# Antibody Fv variants against a bacterial NifU C-terminal domain

A lone tyrosine is the only aromatic residue in the site considered here, a mostly helical surface bordered by a loop with two cysteines. The target is a bacterial NIF system FeS cluster assembly NifU C-terminal domain-containing protein.

Target sequence: MREKVEEALNHIRPALQADGGDIELVDIEGGVVKVRLRGACGTCPSALMTLKYGVEERLKEEIPEVESVELA

Starting Fv: VH: QVQLQESGPGLVKPSETLSLTCTVSGFSGILYSEHWVRQAPGKGLEWLGVIFGGSVTIYNTPFTSRLTISVDTSKNQFSLKLSSVTAADTAVYYCARNDLNGDMHWGQGTLVTVSS VL: EIVLTQSPDFQSVTPKEKVTITCRASQSVDNHLHWYQQKPDQSPKLLIKHASTLASGIPSRFSGSGSGTDFTLTINSLEAEDAATYYCQQEESDPWTFGQGTKLEIK

Here is the predicted structure of the unmutated complex.
């Protein structure tokens, strides 16, 4: 599962990097994927919501075993 | 830089549905939030709602039964539908997009008048 | 719903003077309080994010301070182009809300 998740994350990294950010896969426990946002606004409530639901939706489309995405 | 432009009818009859579209030039994707905000003439700003990742919506409480926000990723557009409008819904409507740095990018706004 | 109350509602000011606008939240918003500038017939423009961080391209004469419930926007040396309406906005709790606005005019 980790390889599939990393590949899926690579599809979205260009958009994050254009904003000066990045995303790191921290851990996978069952269907829960834990990531770390890198960049200027890693604790902003709206950015966290955007990241969680945007990344989560993309991963679920590519990897049915993914249940949720959480920030580490 | 991302640019946003509102479009739709400037005049809507009472009890009908107000429908607006925001076209985003540049990147629009699952990693951003798309907002609608309005401003009645001579009044302050009122947040209507947001869609996250093209799927999860949060609406301001007075609008939960009337408001729908949706995304068409194939057209780089997101939309607002507000049903059962009255004269109180006359306002300039703005679309806006929040990025991961916490910066907000706004459209120019479009006036919608609700009148019989 | 978190109510943001700005003070003053209106102020007539002289160029080069220091201007202070306050925003009080009905409950704590931590540092998730933003300031916007809106000129007539224009869309809102972000000035200050997270209480005290300047947004991109904003002149250093603008500054913000505060946390919790009490926040201040300061314009240290007013320019003529700063005549506008200023809004605070919180993103701590849904629904996100704006203050009622503070209109600045140039004498």
């Amino acid at each position: 599962m980790r390889e599939k998740v990393e590949e899926a994350l690579n599809h979205i990294r260009p958009a994050l990097q254009a904003d000066g950010g990045d995303i790191e896969l921290v851990d996978i426990e069952g269907g829960v994927v834990k990531v770390r946002l890198r960049g200027a606004c890693g604790t902003c409530p709206s950015a966290l919501m955007t990241l969680k639901y945007g990344v989560e939706e993309r991963l679920k489309e590519e990897i049915p075993e993914v249940e949720s995405v959480e920030l580490a | 830089q991302v640019q946003l432009q509102e479009s739709g009818p400037g005049l809507v009859k009472p009890s009908e549905t107000l429908s607006l579209t925001c076209t985003v030039s540049g990147f629009s994707g699952i990693l951003y939030s798309e907002h609608w905000v309005r401003q009645a003439p001579g009044k302050g700003l009122e947040w209507l709602g947001v869609i996250f990742g093209g799927s999860v919506t949060i609406y301001n409480t007075p609008f939960t039964s009337r408001l729908t926000i949706s995304v068409d990723t194939s057209k780089n557009q997101f939309s607002l539908k507000l049903s059962s409008v009255t004269a109180a819904d006359t306002a300039v409507y703005y679309c806006a997009r929040n990025d991961l740095n916490g910066d907000m990018h706004w459209g120019q706004g479009t006036l919608v008048t609700v009148s019989s | 719903e978190i109510v943001l109350t700005q003070s003053p509602d209106f102020q007539s000011v002289t160029p080069k003077e220091k201007v202070t606008i306050t925003c009080r939240a009905s409950q704590s918003v931590d540092n998730h309080l933003h300031w916007y500038q809106q000129k007539p017939d224009q869309s809102p423009k972000l000035l200050i994010k997270h209480a005290s961080t300047l947004a991109s391209g904003i002149p250093s004469r603008f500054s913000g301070s505060g946390s919790g419930t009490d926040f201040t926007l300061t314009i240290n040396s007013l320019e003529a182009e700063d005549a506008a309406t200023y809004y605070c906005q919180q993103e701590e709790s849904d629904p996100w809300t704006f203050g009622q606005g503070t209109k600045l005019e140039i004498k």

Every structure and binding outcome here comes from computation, not experiment. The prefixes H: and L: mark the antibody's heavy and light chains, and unprefixed residues belong to the target. Numbering is sequential along each chain. Each candidate is made from, and compared with, the parent sequence, meaning the best design so far.

## 1. Edits across the heavy-chain loops

Against the target, the candidate with H:Ser33 to Val, H:Ser55 to Arg and H:Asp99 to Asn is predicted to perform on par with the parent sequence, which is retained. Neither design docks reliably, so no contacts can be assigned.

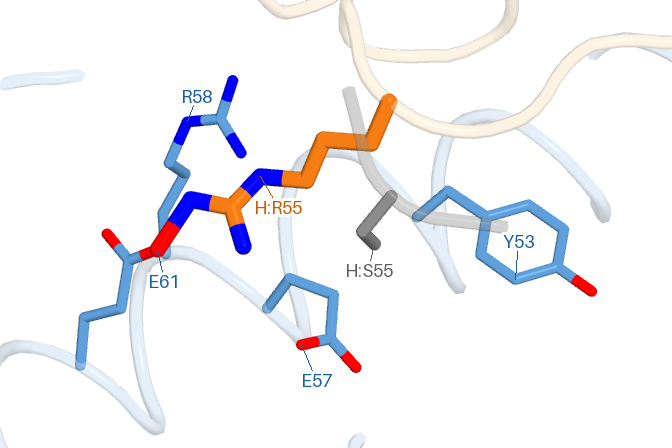
H:Ser55 to Arg with Tyr53, Glu57 and Arg58, showing the old side chain in gray, the new in orange and target residues in blue. Only one of the repeated predictions is pictured each time, with dashes for its possible hydrogen bonds; the text counts only contacts that most of the models share.

## 2. Heavy-chain positions 33, 52 and 99

Computed against the parent sequence, H:Ser33 to Thr, H:Phe52 to Glu and H:Asp99 to Glu are together negative for binding. Trading an aromatic ring for a charge may cost nonpolar surface, but no dependable structure supports this reading.

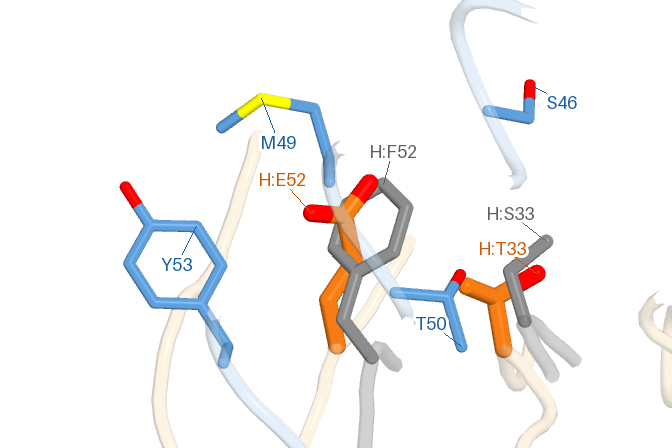
H:Phe52 to Glu and H:Ser33 to Thr, with Ser46, Met49, Thr50 and Tyr53.

## 3. Position 96 in CDR-L3

With L:Trp96 to Ile, the predicted interaction is undermined. This single edit suggests that the broad indole is useful, although the binding geometry remains uncertain.

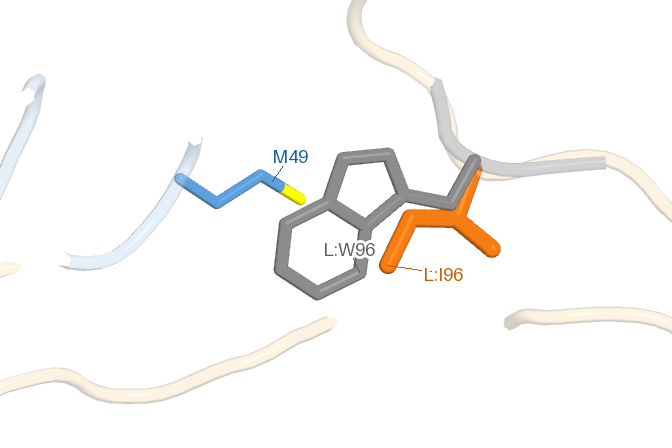
L:Trp96 to Ile with Met49, the old binder overlaid on the new pose.

## 4. Edits in both chains

The call for H:Leu31 to Val, L:His32 to Gln and L:His50 to Trp is that predicted binding is down. The complex is too uncertain to show which edit is responsible.

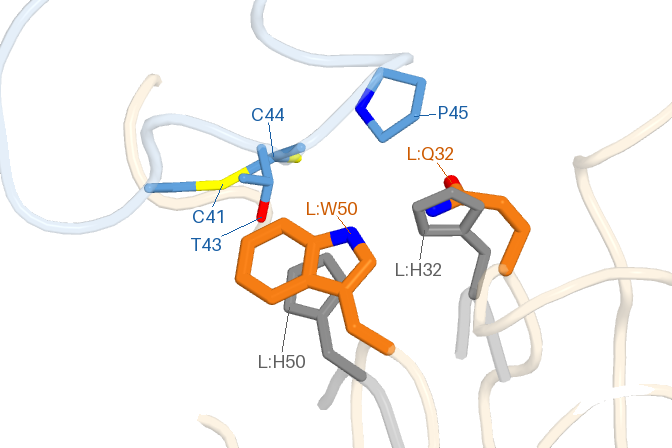
L:His50 to Trp and L:His32 to Gln, with Cys41, Thr43, Cys44 and Pro45.

## 5. Edits in CDR-H1 and CDR-H2

For H:Leu31 to Val, H:Ser33 to Asp and H:Ser55 to Val, expected binding is lower. No trustworthy contacts are available to explain the decline.

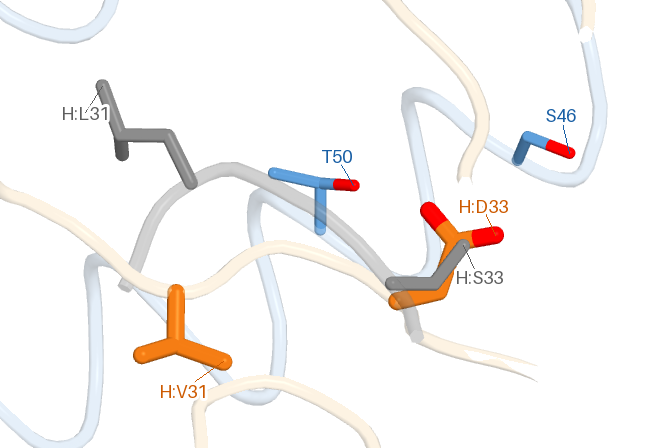
H:Leu31 to Val and H:Ser33 to Asp with Ser46 and Thr50, the old binder overlaid on the new pose.

## 6. Edits in CDR-H1 and CDR-H3

The candidate with H:Ile30 to Thr, H:Ser33 to Asp and H:Asn98 to Met is predicted to perform worse than the parent sequence. CDR-H1 becomes more polar and CDR-H3 loses an amide, but the placement is unsettled and the effects cannot be separated.

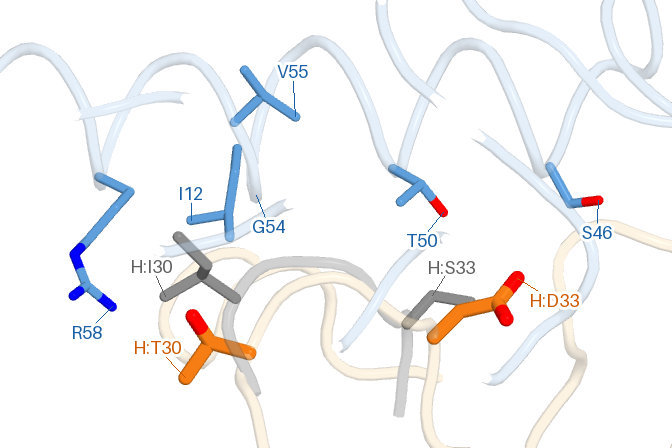
H:Ile30 to Thr and H:Ser33 to Asp, with Ile12, Ser46, Thr50 and Arg58.

## 7. Position 30 in CDR-H1

The computed outcome of H:Ile30 to Leu is flat for binding. The edit conserves size and hydrophobicity, and docking stays ambiguous. The starting Fv remains the parent sequence.

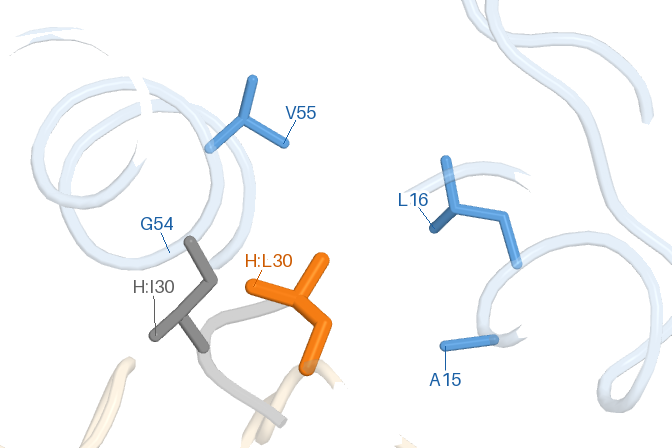
H:Ile30 to Leu with Ala15, Leu16, Gly54 and Val55, the old binder overlaid on the new pose.

## 8. Edits in CDR-H1, CDR-H3 and CDR-L1

Due to H:Leu31 to Phe, H:Asp99 to Gly and L:His32 to Phe, the predicted interaction is greatly reinforced. All three edits carry forward into the new parent sequence.

The Fv now has a well-defined position on the target. H:Phe31 lies against Ile12, Leu16, Leu51, Gly54 and Val55, a nonpolar helical patch where the glycine plausibly leaves room for a ring. L:Phe32 rests on Thr43, Cys44 and Pro45, where the cysteine loop meets a helix. H:Gly99 makes no persistent target contact, so any contribution may come from removing a charge or freeing the backbone. This candidate alone cannot apportion the gain.

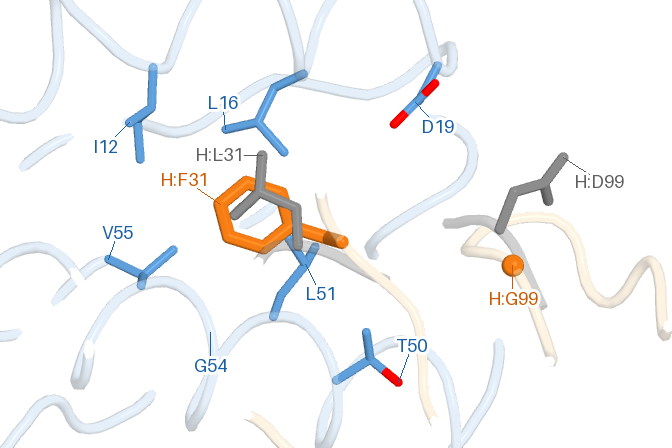
H:Leu31 to Phe and H:Asp99 to Gly, with Ile12, Leu16, Asp19, Leu51 and Val55.

## 9. Position 33 in CDR-H1

The call for H:Ser33 to Thr is that predicted binding is sharply down. The serine only grazes Thr50, whereas threonine forms a hydrogen bond to it. However, the bond from H:Asn98 to Ser46 disappears, suggesting that the new contact comes at the expense of a more valuable arrangement.

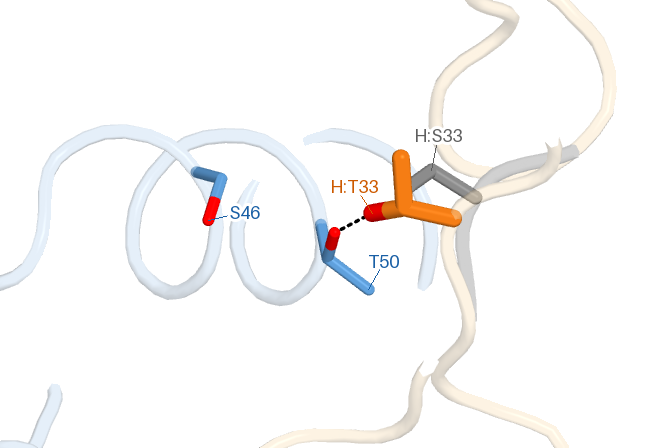
H:Ser33 to Thr with Ser46 and Thr50.

## 10. Position 32 in CDR-H1

For H:Tyr32 to Leu, modelled binding is lower. The tyrosine makes marginal contact with Thr50, while leucine sits against Leu16, Thr50 and Gly54 in a shifted complex. H:Val2 now meets Ala18, H:Phe27 meets Ala15, and H:Arg97 forms a salt bridge with Asp19. These additions apparently fail to compensate for H:Phe31 losing its packing with Ile12, Leu16 and Leu51.

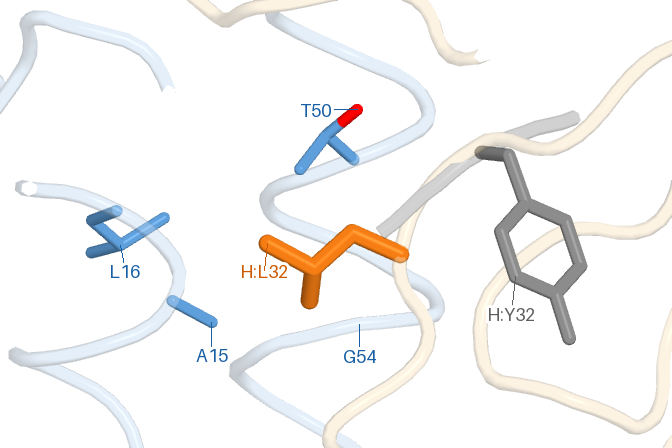
H:Tyr32 to Leu with Ala15, Leu16, Thr50 and Gly54.

## 11. Position 53 in CDR-H2

Against the target, the H:Gly53 to Ala candidate is predicted to perform on par with the parent sequence and is not carried forward. Glycine skims Tyr53, Gly54 and Glu57, and alanine adds only a light touch on Thr50. H:Ser55 gains packing and a hydrogen bond with Glu57, without evident net benefit.

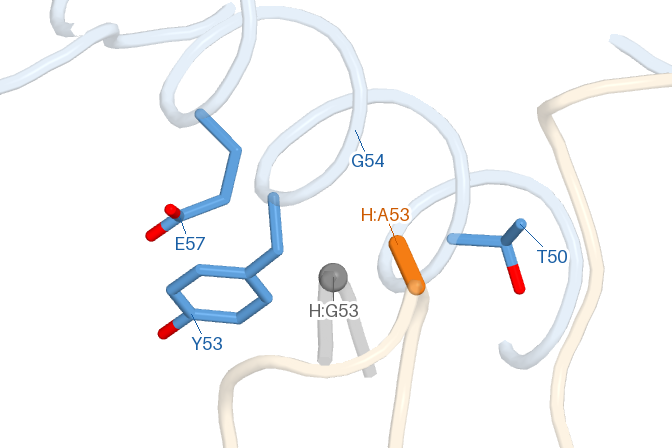
H:Gly53 to Ala with Thr50, Tyr53, Gly54 and Glu57.

## 12. Position 31 in CDR-H1

Computed against the parent sequence, H:Phe31 to Thr is strongly negative for binding. The ring spans the nonpolar patch, but the small, polar threonine merely brushes Ala15. The Fv moves, separating H:Phe52 from Thr50 and H:Leu100 from Ala47 and Leu51. New contacts pair H:Tyr32 with Ala15, H:Leu100 with Ala40 and L:His50 with Cys41. So wide a rearrangement suggests that H:Phe31 anchors the interface.

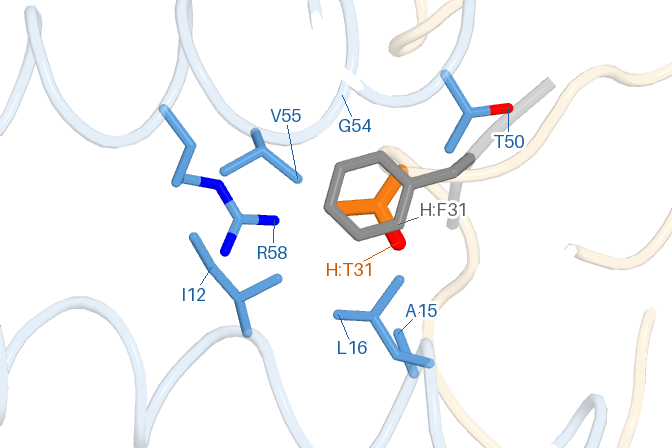
H:Phe31 to Thr with Ile12, Ala15, Leu16, Gly54 and Val55.

## 13. Position 33 revisited

With H:Ser33 to Ala, the predicted interaction is undermined. Both side chains make slight contact with Thr50, but H:Asn98 again loses its hydrogen bond to Ser46. Since removing the hydroxyl and adding a methyl each cost this bond, serine may support it through a combination of polarity and small size.

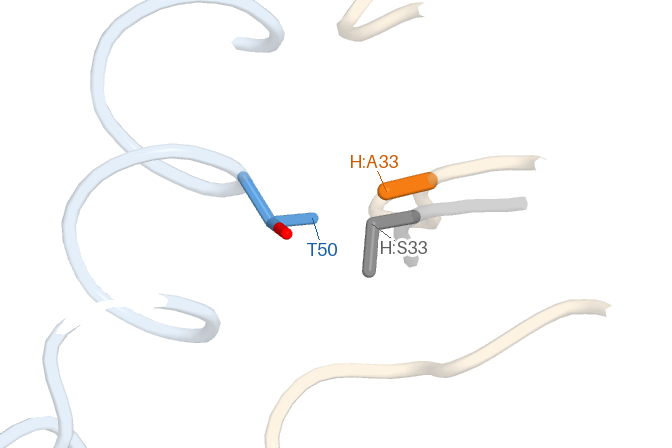
H:Ser33 to Ala with Thr50.

## 14. Position 30 revisited

The call for H:Ile30 to Leu is that predicted binding is flat, and isoleucine stays. Leucine preserves the contacts with Ile12 and Ala15 and also reaches Arg58. Either aliphatic shape seems to suit this edge of the patch.

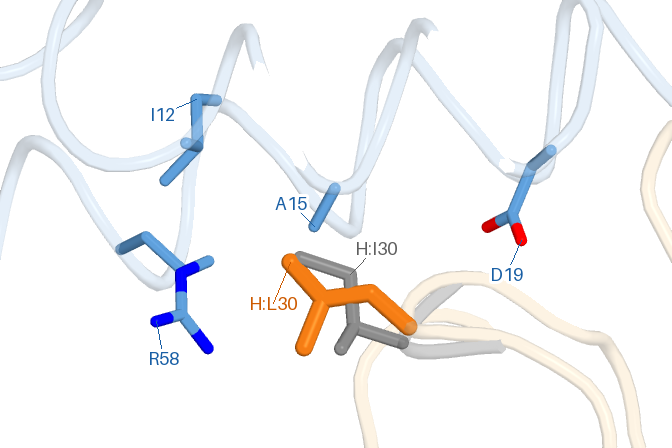
H:Ile30 to Leu with Ile12, Ala15, Asp19 and Arg58.

## 15. Three interface positions

For H:Ile30 to Arg, H:Leu100 to Tyr and L:Phe32 to Tyr, expected binding is much lower. In the parent sequence, H:Ile30 contacts Ile12 and Ala15, H:Leu100 covers Ala47, Thr50 and Leu51, and L:Phe32 covers Thr43, Cys44 and Pro45. The candidate cannot be placed reliably. Larger, more polar side chains may fit these surfaces poorly, but no single edit can be blamed.

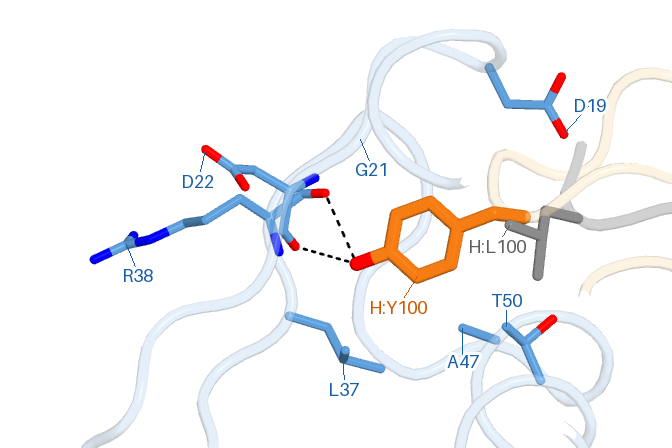
H:Leu100 to Tyr with Asp19, Leu37, Arg38, Ala47 and Thr50.

## 16. Position 53 revisited

Against the target, the H:Gly53 to Pro candidate is predicted to perform better than the parent sequence, and replaces it. Glycine's glancing contacts with Tyr53, Gly54 and Glu57 give way to close packing of proline against Thr50, Tyr53 and Gly54. Because alanine is neutral here, the benefit probably reflects the fuller ring, its restraint of the backbone, or both.

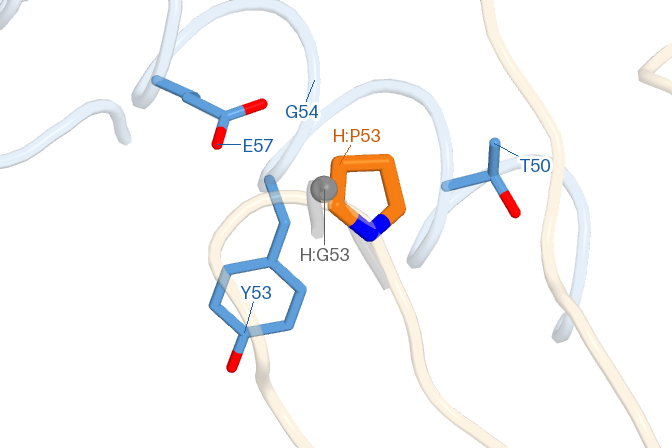
H:Gly53 to Pro with Thr50, Tyr53, Gly54 and Glu57.

## What the target wants from a binder

Candidate 16 is the best overall, with predicted binding far above that of the start. It carries H:Leu31 to Phe, H:Gly53 to Pro, H:Asp99 to Gly and L:His32 to Phe.

Final Fv: VH: QVQLQESGPGLVKPSETLSLTCTVSGFSGIFYSEHWVRQAPGKGLEWLGVIFPGSVTIYNTPFTSRLTISVDTSKNQFSLKLSSVTAADTAVYYCARNGLNGDMHWGQGTLVTVSS VL: EIVLTQSPDFQSVTPKEKVTITCRASQSVDNFLHWYQQKPDQSPKLLIKHASTLASGIPSRFSGSGSGTDFTLTINSLEAEDAATYYCQQEESDPWTFGQGTKLEIK

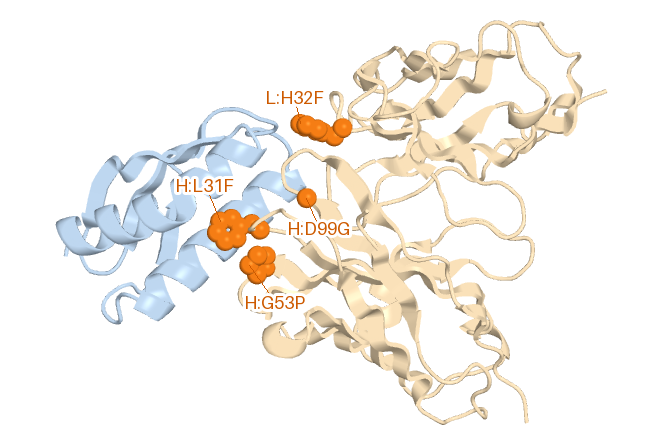
The whole final complex, with the target pale blue, the binder pale orange and side chains that differ from the start as orange spheres.

The predictions favor a broad nonpolar interface, with phenylalanine at H:31 on the patch around Ile12, Leu16, Leu51 and Val55. Isoleucine or leucine at H:30 and leucine at H:100 flank it. Proline is favored at H:53, where it joins H:Phe52 and H:Val56 around the target's Tyr53, while the H:Gly54 backbone hydrogen-bonds to Glu57. The rings of L:Phe32 and L:His50 cover the cysteine loop, although neither is tested alone.

Ser46 provides the polar focus, hydrogen-bonding with H:Asn98 and L:Glu91 and lying against L:Trp96. The predictions favor keeping that tryptophan, along with serine at H:33. They disfavor a small polar residue at H:31, the combined addition of bulk and polarity at H:30, H:100 and L:32, and edits that gain contacts while displacing H:Phe31 or breaking the bond between H:Asn98 and Ser46.